An arginine on a helix sat at the centre of this site, with hydrophobic side chains and an exposed strand edge beside it. The target was a GerMN domain-containing protein from Actinomadura (possibly one domain of it), and the binder was a 75-residue minibinder. All structures and binding effects here were computed, not measured.

Target sequence: MTGRDELADREHPPNTLYLVREGRLVPVRRPGVEDDRLLVFRQLRSGPTEEERNRGMTSAVPEALKVGFDEAGVRVDASGERPLPRPALAQLACTVTTLPGVKGIEVADGTPDPPAYTCADFPDLR

Starting binder: RRFRDVREVKITVTPDNIYVKIYDKDGDILYAYTFPASSDVQVYPRGSDNYLDDDADYYDIVYIFVDNKLYRRIQ

Predicted complex (target, then binder):
Amino acid sequence: MTGRDELADREHPPNTLYLVREGRLVPVRRPGVEDDRLLVFRQLRSGPTEEERNRGMTSAVPEALKVGFDEAGVRVDASGERPLPRPALAQLACTVTTLPGVKGIEVADGTPDPPAYTCADFPDLR
Amino acid sequence: RRFRDVREVKITVTPDNIYVKIYDKDGDILYAYTFPASSDVQVYPRGSDNYLDDDADYYDIVYIFVDNKLYRRIQ
């Protein structure tokens, strides 16, 4: 049953996030809500849906991703963990450009100078 | 009022139906939903307001989207 009347809330814009297909970043749409900035990261670490997988989408972002917001922007916590693969960094860096006022990510890897990335840092995956 | 005791979400796919069951910390079912197998059901449990962390023992929010529309926001 489509049930259009029970789903009358059409005010929520979709989220956009980046997956990988044939070695390149591809934007995909997911359902969203306006008041939860973390949902897009939860969706990203869930990986492709069945439909997206059927279209050849993959994700290098781990399900155990630790990511959030601080006063400086988006911070990815990779302390004591293996380095994120380059495609995962690209997915994260490009996904955050869909959030208002966010230009990139900072990866907290336990060093005093954590690396930062923007979507522009990955032209070979675009 | 919030459901701070959500500990586990299980999704079971059969040929006819998709079942979504949401459990508290004691293993008791808080919610159970059944959707046709043709539905596009996306469930996103999440903890902490500003940080995703796998170490949480419970979820603050569970989103259920059906056919790309918000069906339930449990929090």

At the start, binder Tyr44, Pro45 and Leu52 surrounded that arginine, target Arg42. Binder Asn50 and Leu52 made backbone hydrogen bonds to target Phe69 and Val67, respectively.

## Design 1: positions 40, 45, 47 and 52

The edits were aspartate 40 to glutamate, proline 45 to leucine, glycine 47 to serine and leucine 52 to isoleucine. Asp40 had sat near target Glu51, Pro45's backbone had bonded to target Arg42, and Gly47 had no stable contact. Leu52 had rested against target Leu38, Phe41, Arg42, Arg45 and Val67.

Predicted affinity was higher, and this became the current lead. The pose shifted: Glu40 reached target Thr49 and the Glu50 backbone, Ile52 kept target Phe41, Arg42 and Val67, and binder Tyr44 switched its hydrogen bond from target Arg30 to Ser46. Glutamate's reach may have helped, but no edit was isolated.

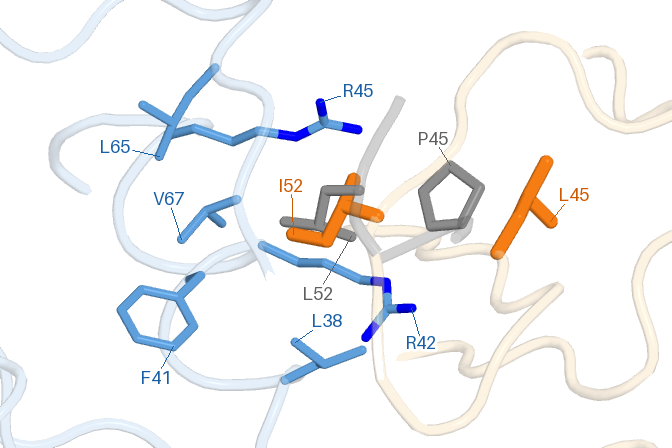
Leucine 52 to isoleucine and proline 45 to leucine, with old side chains gray, new ones orange, and target residues including Phe41, Arg42 and Val67 blue. Dashes in these pictures mark polar contacts in a single prediction; only those that persist from model to model count as bonds in the text.

## Design 2: positions 42, 44, 51 and 68

This design changed glutamine 42 to leucine, tyrosine 44 to tryptophan, tyrosine 51 to isoleucine and asparagine 68 to glutamine. Tyr44 had lain across target Leu39, Arg42 and Gln43, while binder Gln42, Tyr51 and Asn68 had bordered target Thr49, Val67 and Pro31, respectively.

It was predicted to bind far more weakly. Trp44 stayed on the helix without the bond to target Ser46, and Ile51 met target Gly68. An oversized ring at 44 or the missing ring at 51 could have been responsible.

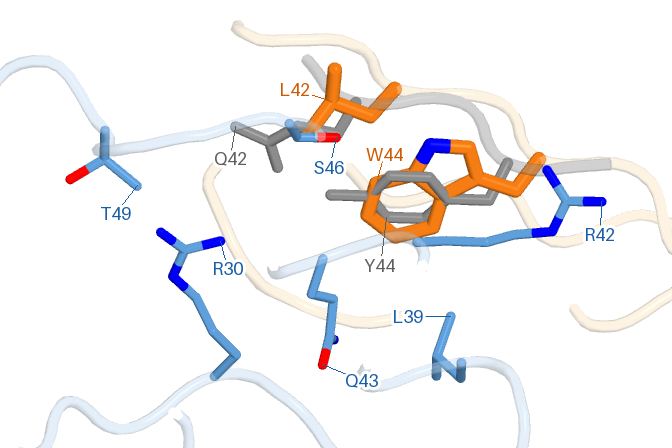
Tyrosine 44 to tryptophan and glutamine 42 to leucine, with target Leu39, Arg42, Gln43 and Ser46.

## Design 3: positions 69 and 71

Next came lysine 69 to isoleucine and tyrosine 71 to tryptophan, on one strand. Lys69 had grazed target Pro31, and Tyr71 had no lasting contact.

Predicted affinity was much lower. Neither new residue engaged the target, yet the pose moved and hydrogen bonds to target Ser46 and Glu34 disappeared, suggesting an indirect effect through the binder's sheet.

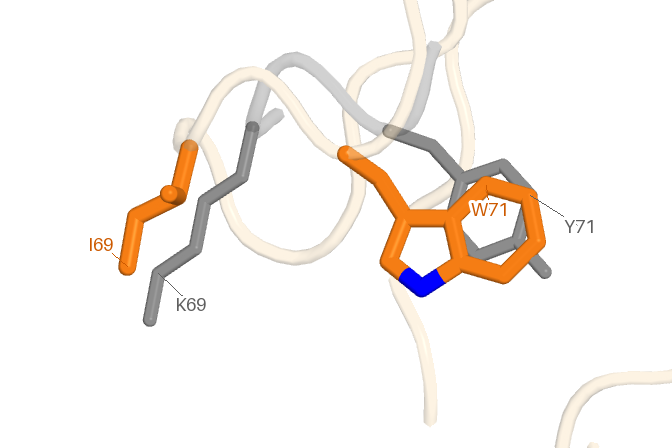
Tyrosine 71 to tryptophan and lysine 69 to isoleucine, with no target residue near enough to show.

## Design 4: positions 31 and 70

The edits were tyrosine 31 to leucine and leucine 70 to histidine. Tyr31 had hydrogen-bonded to target Thr2, and Leu70 had brushed target Val33.

The pair was computed to be strongly unfavorable. Leu31 only skimmed target Asp5, His70 skimmed target Asp9 and Val33, and bonds to target Glu50 and Ser46 were lost. A polar ring may have suited position 70 poorly.

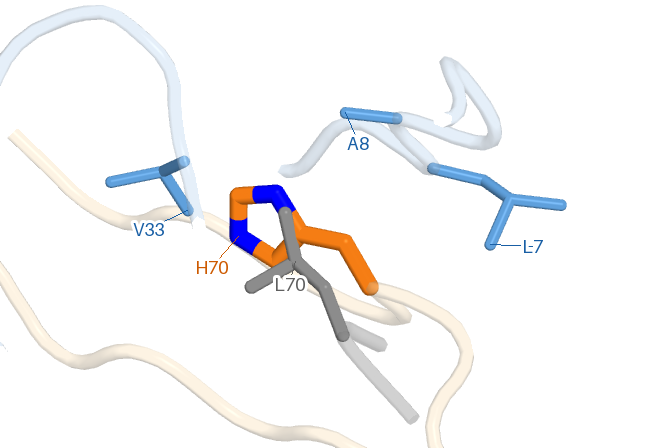
Leucine 70 to histidine, with target Leu7, Ala8 and Val33.

## Design 5: positions 45, 50, 63 and 68

This design combined leucine 45 to proline, asparagine 50 to methionine, tyrosine 63 to phenylalanine and asparagine 68 to aspartate. Leu45 and Asn50 had made backbone bonds, and Asn68 had touched target Pro31. Tyr63 had covered target Val33, Asp36 and Leu39, hydrogen-bonding to the aspartate.

Predicted affinity was lower. The backbone bonds survived and Met50 leaned on target Phe69, but Phe63 lost target Leu39 and the Asp36 bond. The missing hydroxyl was one plausible cost.

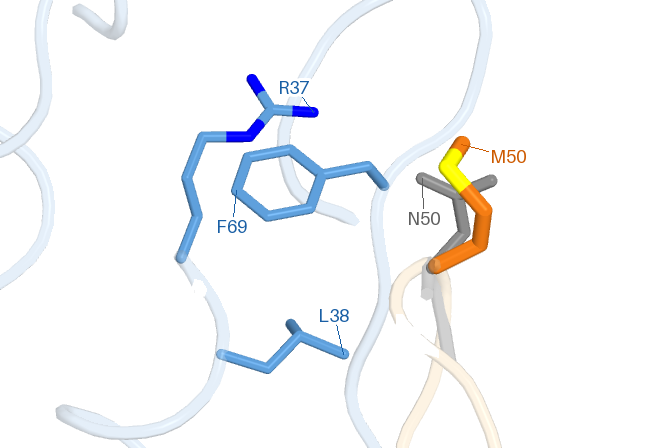
Asparagine 50 to methionine, with target Arg37, Leu38 and Phe69.

## Design 6: positions 44 and 51

The edits were tyrosine 44 to phenylalanine and tyrosine 51 to tryptophan. Tyr44 had bonded to target Ser46 on the helix, and Tyr51 had touched target Val67 on the strand.

This design was predicted to bind more tightly and became the current lead. Trp51 spread over target Lys66, Val67, Gly68, Arg75 and Asp77. Phe44 kept the helix contacts, while binder Gln42 took over the bond to target Ser46. The broad indole may have buried more surface, though the gain could also have come from Phe44.

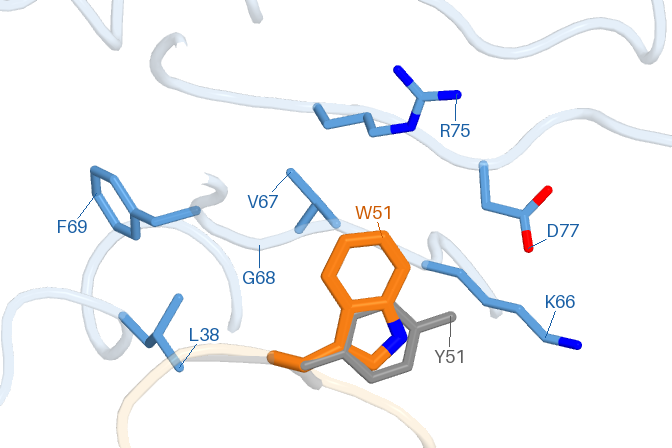
Tyrosine 51 to tryptophan, with target Lys66, Val67, Gly68, Arg75 and Asp77.

## Design 7: positions 3 and 12

Phenylalanine 3 to alanine was paired with threonine 12 to isoleucine. Phe3, in a loop, had touched target Gly3, while Thr12, on a strand, had no regular target partner.

Predicted affinity was higher, making this the current lead. Neither new residue held a target contact, so the interface did not explain the gain.

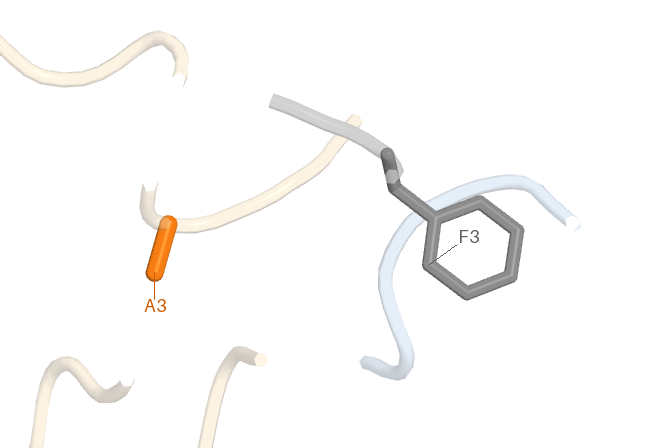
Phenylalanine 3 to alanine, with the old binder overlaid on the new pose and no target residue within drawing range.

## Design 8: positions 31 and 40

The edits were tyrosine 31 to arginine and glutamate 40 to aspartate. Tyr31 by now had no stable contact, whereas Glu40 had held target Thr49 and Glu50.

The design was predicted to bind more weakly. Arg31 found no partner, and Asp40 only grazed target Thr49. With the same charge but a shorter chain, aspartate probably could not reach the target Glu50 backbone.

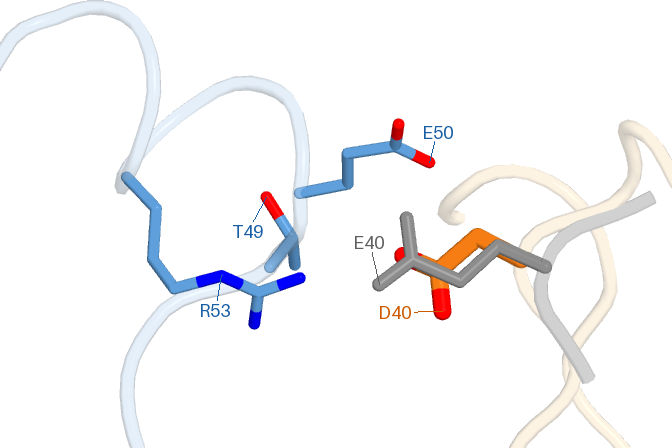
Glutamate 40 to aspartate, with target Thr49, Glu50 and Arg53.

## Design 9: positions 2, 52, 53 and 54

This design changed arginine 2 to glutamate, isoleucine 52 to aspartate, aspartate 53 to tryptophan and aspartate 54 to glutamate. Arg2 had been free of the target, and Ile52 had nestled among target Leu38, Phe41, Arg42 and Val67. Asp53 had brushed target Lys66, and Asp54 had formed a salt bridge with target Arg45.

Predicted affinity was far lower. Asp52 paired with target Arg42 and Arg45 but gave up the hydrophobic contacts. Trp53 met target Lys66, and Glu54 lost its bridge. The new ion pairs probably could not repay the cost of putting a charge in a greasy patch.

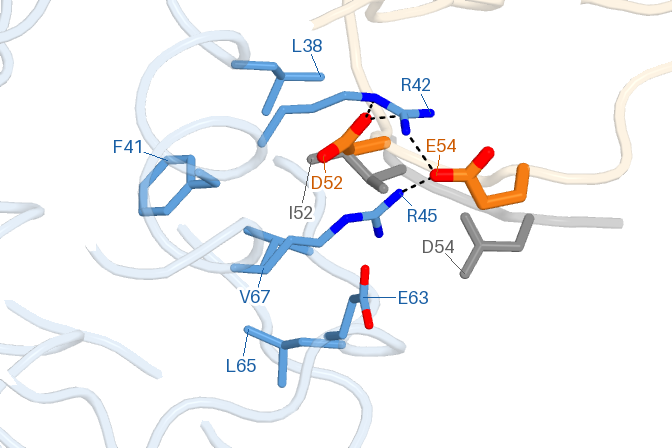
Isoleucine 52 to aspartate and aspartate 54 to glutamate, with target Leu38, Phe41, Arg42, Arg45 and Val67.

## Design 10: positions 46 and 72

The edits were arginine 46 to aspartate and arginine 72 to phenylalanine. Arg46 had made a salt bridge with target Asp36, and Arg72 had lightly touched target Glu6.

Together they were computed to be very unfavorable. Asp46 bridged to target Arg42 but sat near target Asp36, and Phe72 made no lasting contact. Replacing attraction to that aspartate with repulsion likely outweighed the new bridge.

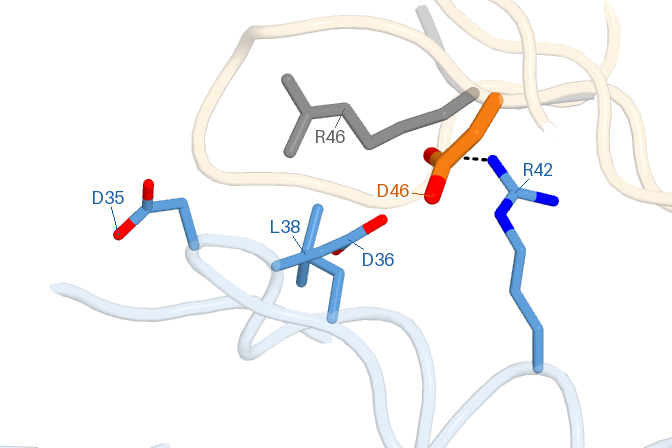
Arginine 46 to aspartate, with target Asp35, Asp36, Leu38 and Arg42.

## Design 11: positions 50 and 57

These loop edits were asparagine 50 to aspartate and aspartate 57 to glutamate. Asn50 had bonded to target Phe69, and Asp57 had no target partner.

Predicted affinity was about the same, and the current lead stayed. Asp50 kept the bond, as expected for one between backbones.

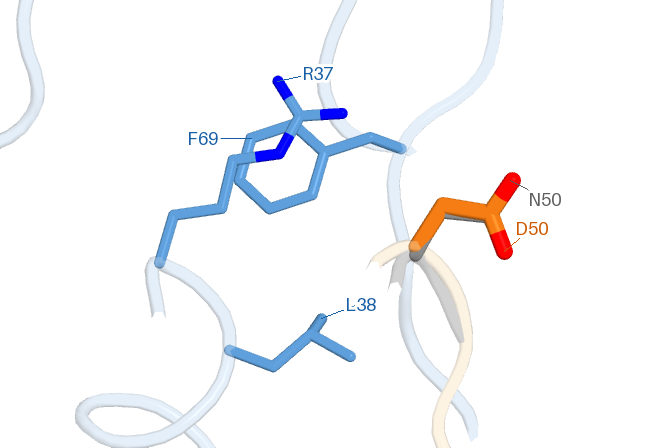
Asparagine 50 to aspartate, with target Arg37, Leu38 and Phe69.

## Design 12: positions 2, 42, 51 and 65

The edits were arginine 2 to histidine, glutamine 42 to histidine, tryptophan 51 to tyrosine and phenylalanine 65 to isoleucine. Arg2 had been unengaged, Gln42 had bonded to target Ser46, Trp51 had covered the target's strands, and Phe65 had touched target Pro31 and Leu39.

Predicted binding was essentially unchanged, so none was kept. His42 lost the bond, Tyr51 retained only target Val67, and Ile65 only target Pro31. His2 grazed the target's N-terminus, and binder Asn68 gained target Arg29 and Arg30. Either these gains compensated, or the lost contacts mattered less than they appeared to.

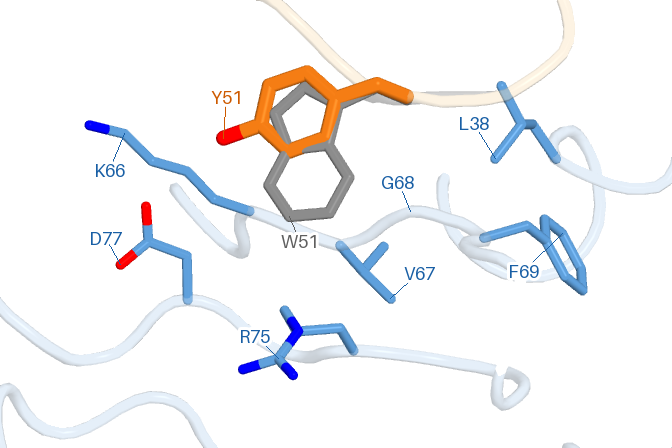
Tryptophan 51 to tyrosine, with target Lys66, Val67, Gly68, Arg75 and Asp77.

## Design 13: positions 1 and 2

This design changed arginine 1 to lysine and arginine 2 to lysine. Neither arginine had engaged the target.

The swap was computed to be roughly neutral and was not carried forward. The lysines preserved the charge and likewise stayed out of the interface.

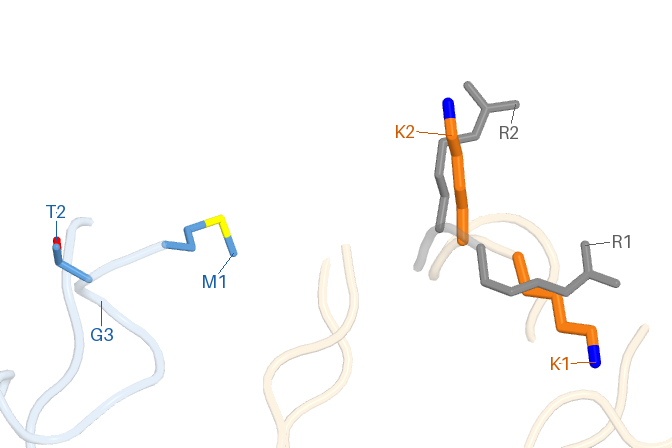
Arginine 1 to lysine and arginine 2 to lysine, with target Met1, Thr2 and Gly3.

## Design 14: positions 48 and 70

The edits were serine 48 to alanine and leucine 70 to alanine. Ser48, in a loop, had skimmed target Leu38, and Leu70 had rested on target Ala8.

Predicted affinity was much lower. The binder could not be placed reliably, leaving no new contacts to interpret. Design 4 also removed Leu70, which hinted that its hydrophobic bulk mattered, though neither design isolated it.

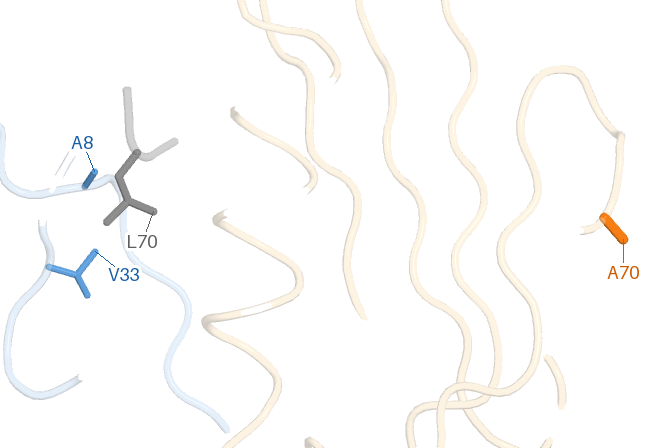
Leucine 70 to alanine, with the variant overlaid on the earlier pose beside target Ala8 and Val33.

## Design 15: positions 44 and 46

Phenylalanine 44 to valine came with arginine 46 to alanine. Phe44 had spanned target Leu39, Arg42, Gln43 and Ser46, and Arg46 had paired with target Asp36.

The result was predicted to bind far more weakly. Val44 reached only target Leu39 and Arg42, Ala46 touched that arginine, and binder Glu40 lost its contacts. Reduced helix coverage and the missing salt bridge were both likely costs.

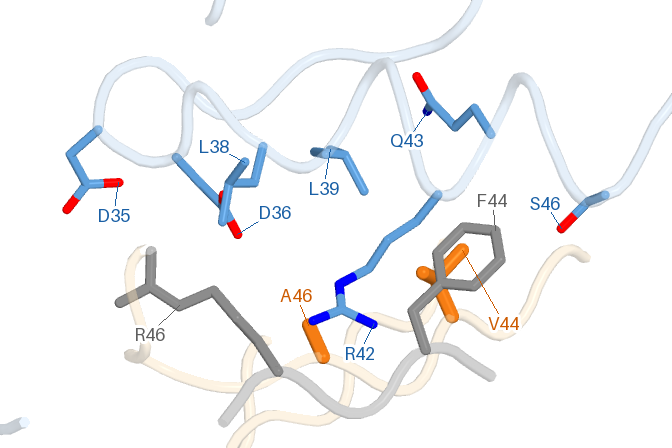
Phenylalanine 44 to valine and arginine 46 to alanine, with target Asp36, Leu39, Arg42, Gln43 and Ser46.

## Design 16: positions 45 and 61

The edits were leucine 45 to phenylalanine and isoleucine 61 to methionine. Leu45's backbone had bonded to target Arg42, and Ile61 had grazed target Asp36.

They were computed to be unfavorable. Phe45 kept its bond, Met61 had no stable contact, and binder Arg73 lost its bond to the target Glu34 backbone. These small changes gave no clear explanation.

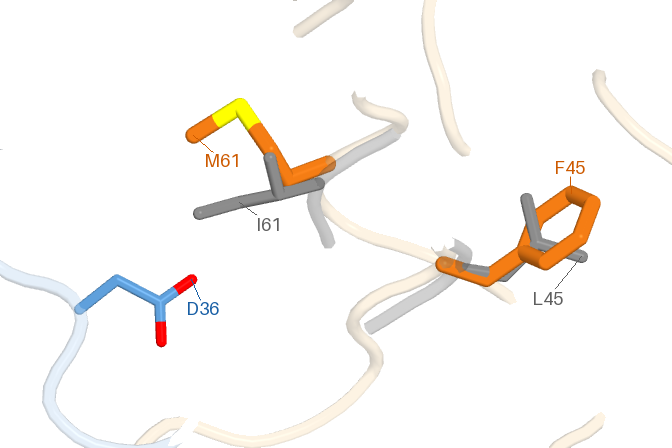
Leucine 45 to phenylalanine and isoleucine 61 to methionine, with target Asp36.

## Design 17: positions 40 and 73

This design changed glutamate 40 to asparagine and arginine 73 to isoleucine. The old residues had hydrogen-bonded to the backbones of target Glu50 and Glu34, respectively.

Predicted affinity was lower. Ile73 found target Leu7 and Ala8, but Asn40 only brushed target Thr49, and contacts with target Ser46 vanished. As in design 8, a shorter residue at 40 may have lacked the reach.

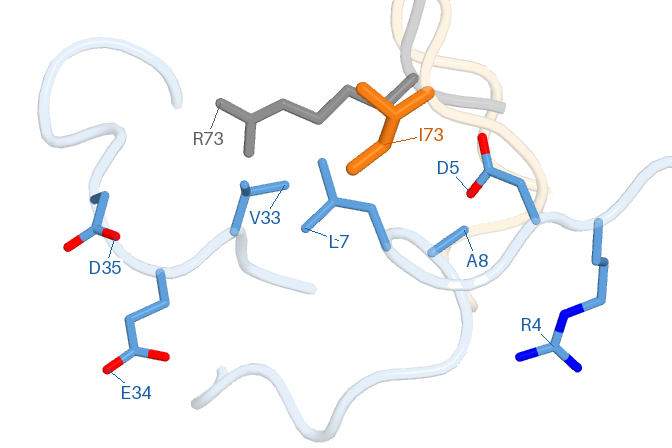
Arginine 73 to isoleucine, with target Leu7, Ala8, Glu34 and Asp35.

## What the predictions favored

Design 7 was the best overall, with predicted affinity far higher than at the start. It carried Glu40, Leu45, Ser47 and Ile52 from design 1, Phe44 and Trp51 from design 6, and its own Ala3 and Ile12.

Final binder: RRARDVREVKIIVTPDNIYVKIYDKDGDILYAYTFPASSEVQVFLRSSDNWIDDDADYYDIVYIFVDNKLYRRIQ

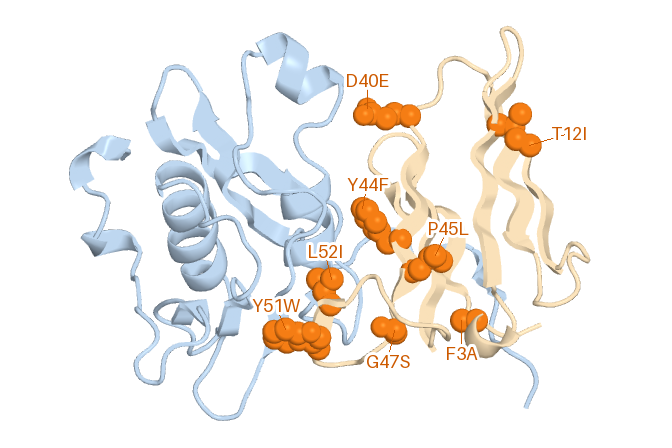
The whole final complex, with the target pale blue, the binder pale orange and side chains that differ from the start as orange spheres.

Because edits came in groups, each positional preference was an inference. At the centre, the predictions favored an aliphatic residue at binder position 52 against target Leu38, Phe41 and Val67, and phenylalanine or tyrosine at 44 across the helix bearing target Arg42. Backbone bonds from binder 50 and 52 held the target's strand edge, with tryptophan or tyrosine between them at 51.

Around that centre, they favored binder Arg46 and Tyr63 facing target Asp36, binder Asp54 facing target Arg45, a glutamate at 40 long enough to reach the target Glu50 backbone, and leucine at 70. They disfavored acids at binder 46 or 52, even with new salt bridges, along with tryptophan or valine at 44 and shorter residues at 40. The binder strand spanning 69 to 73 also called for caution: despite its modest contacts, every design that edited it had lower predicted affinity.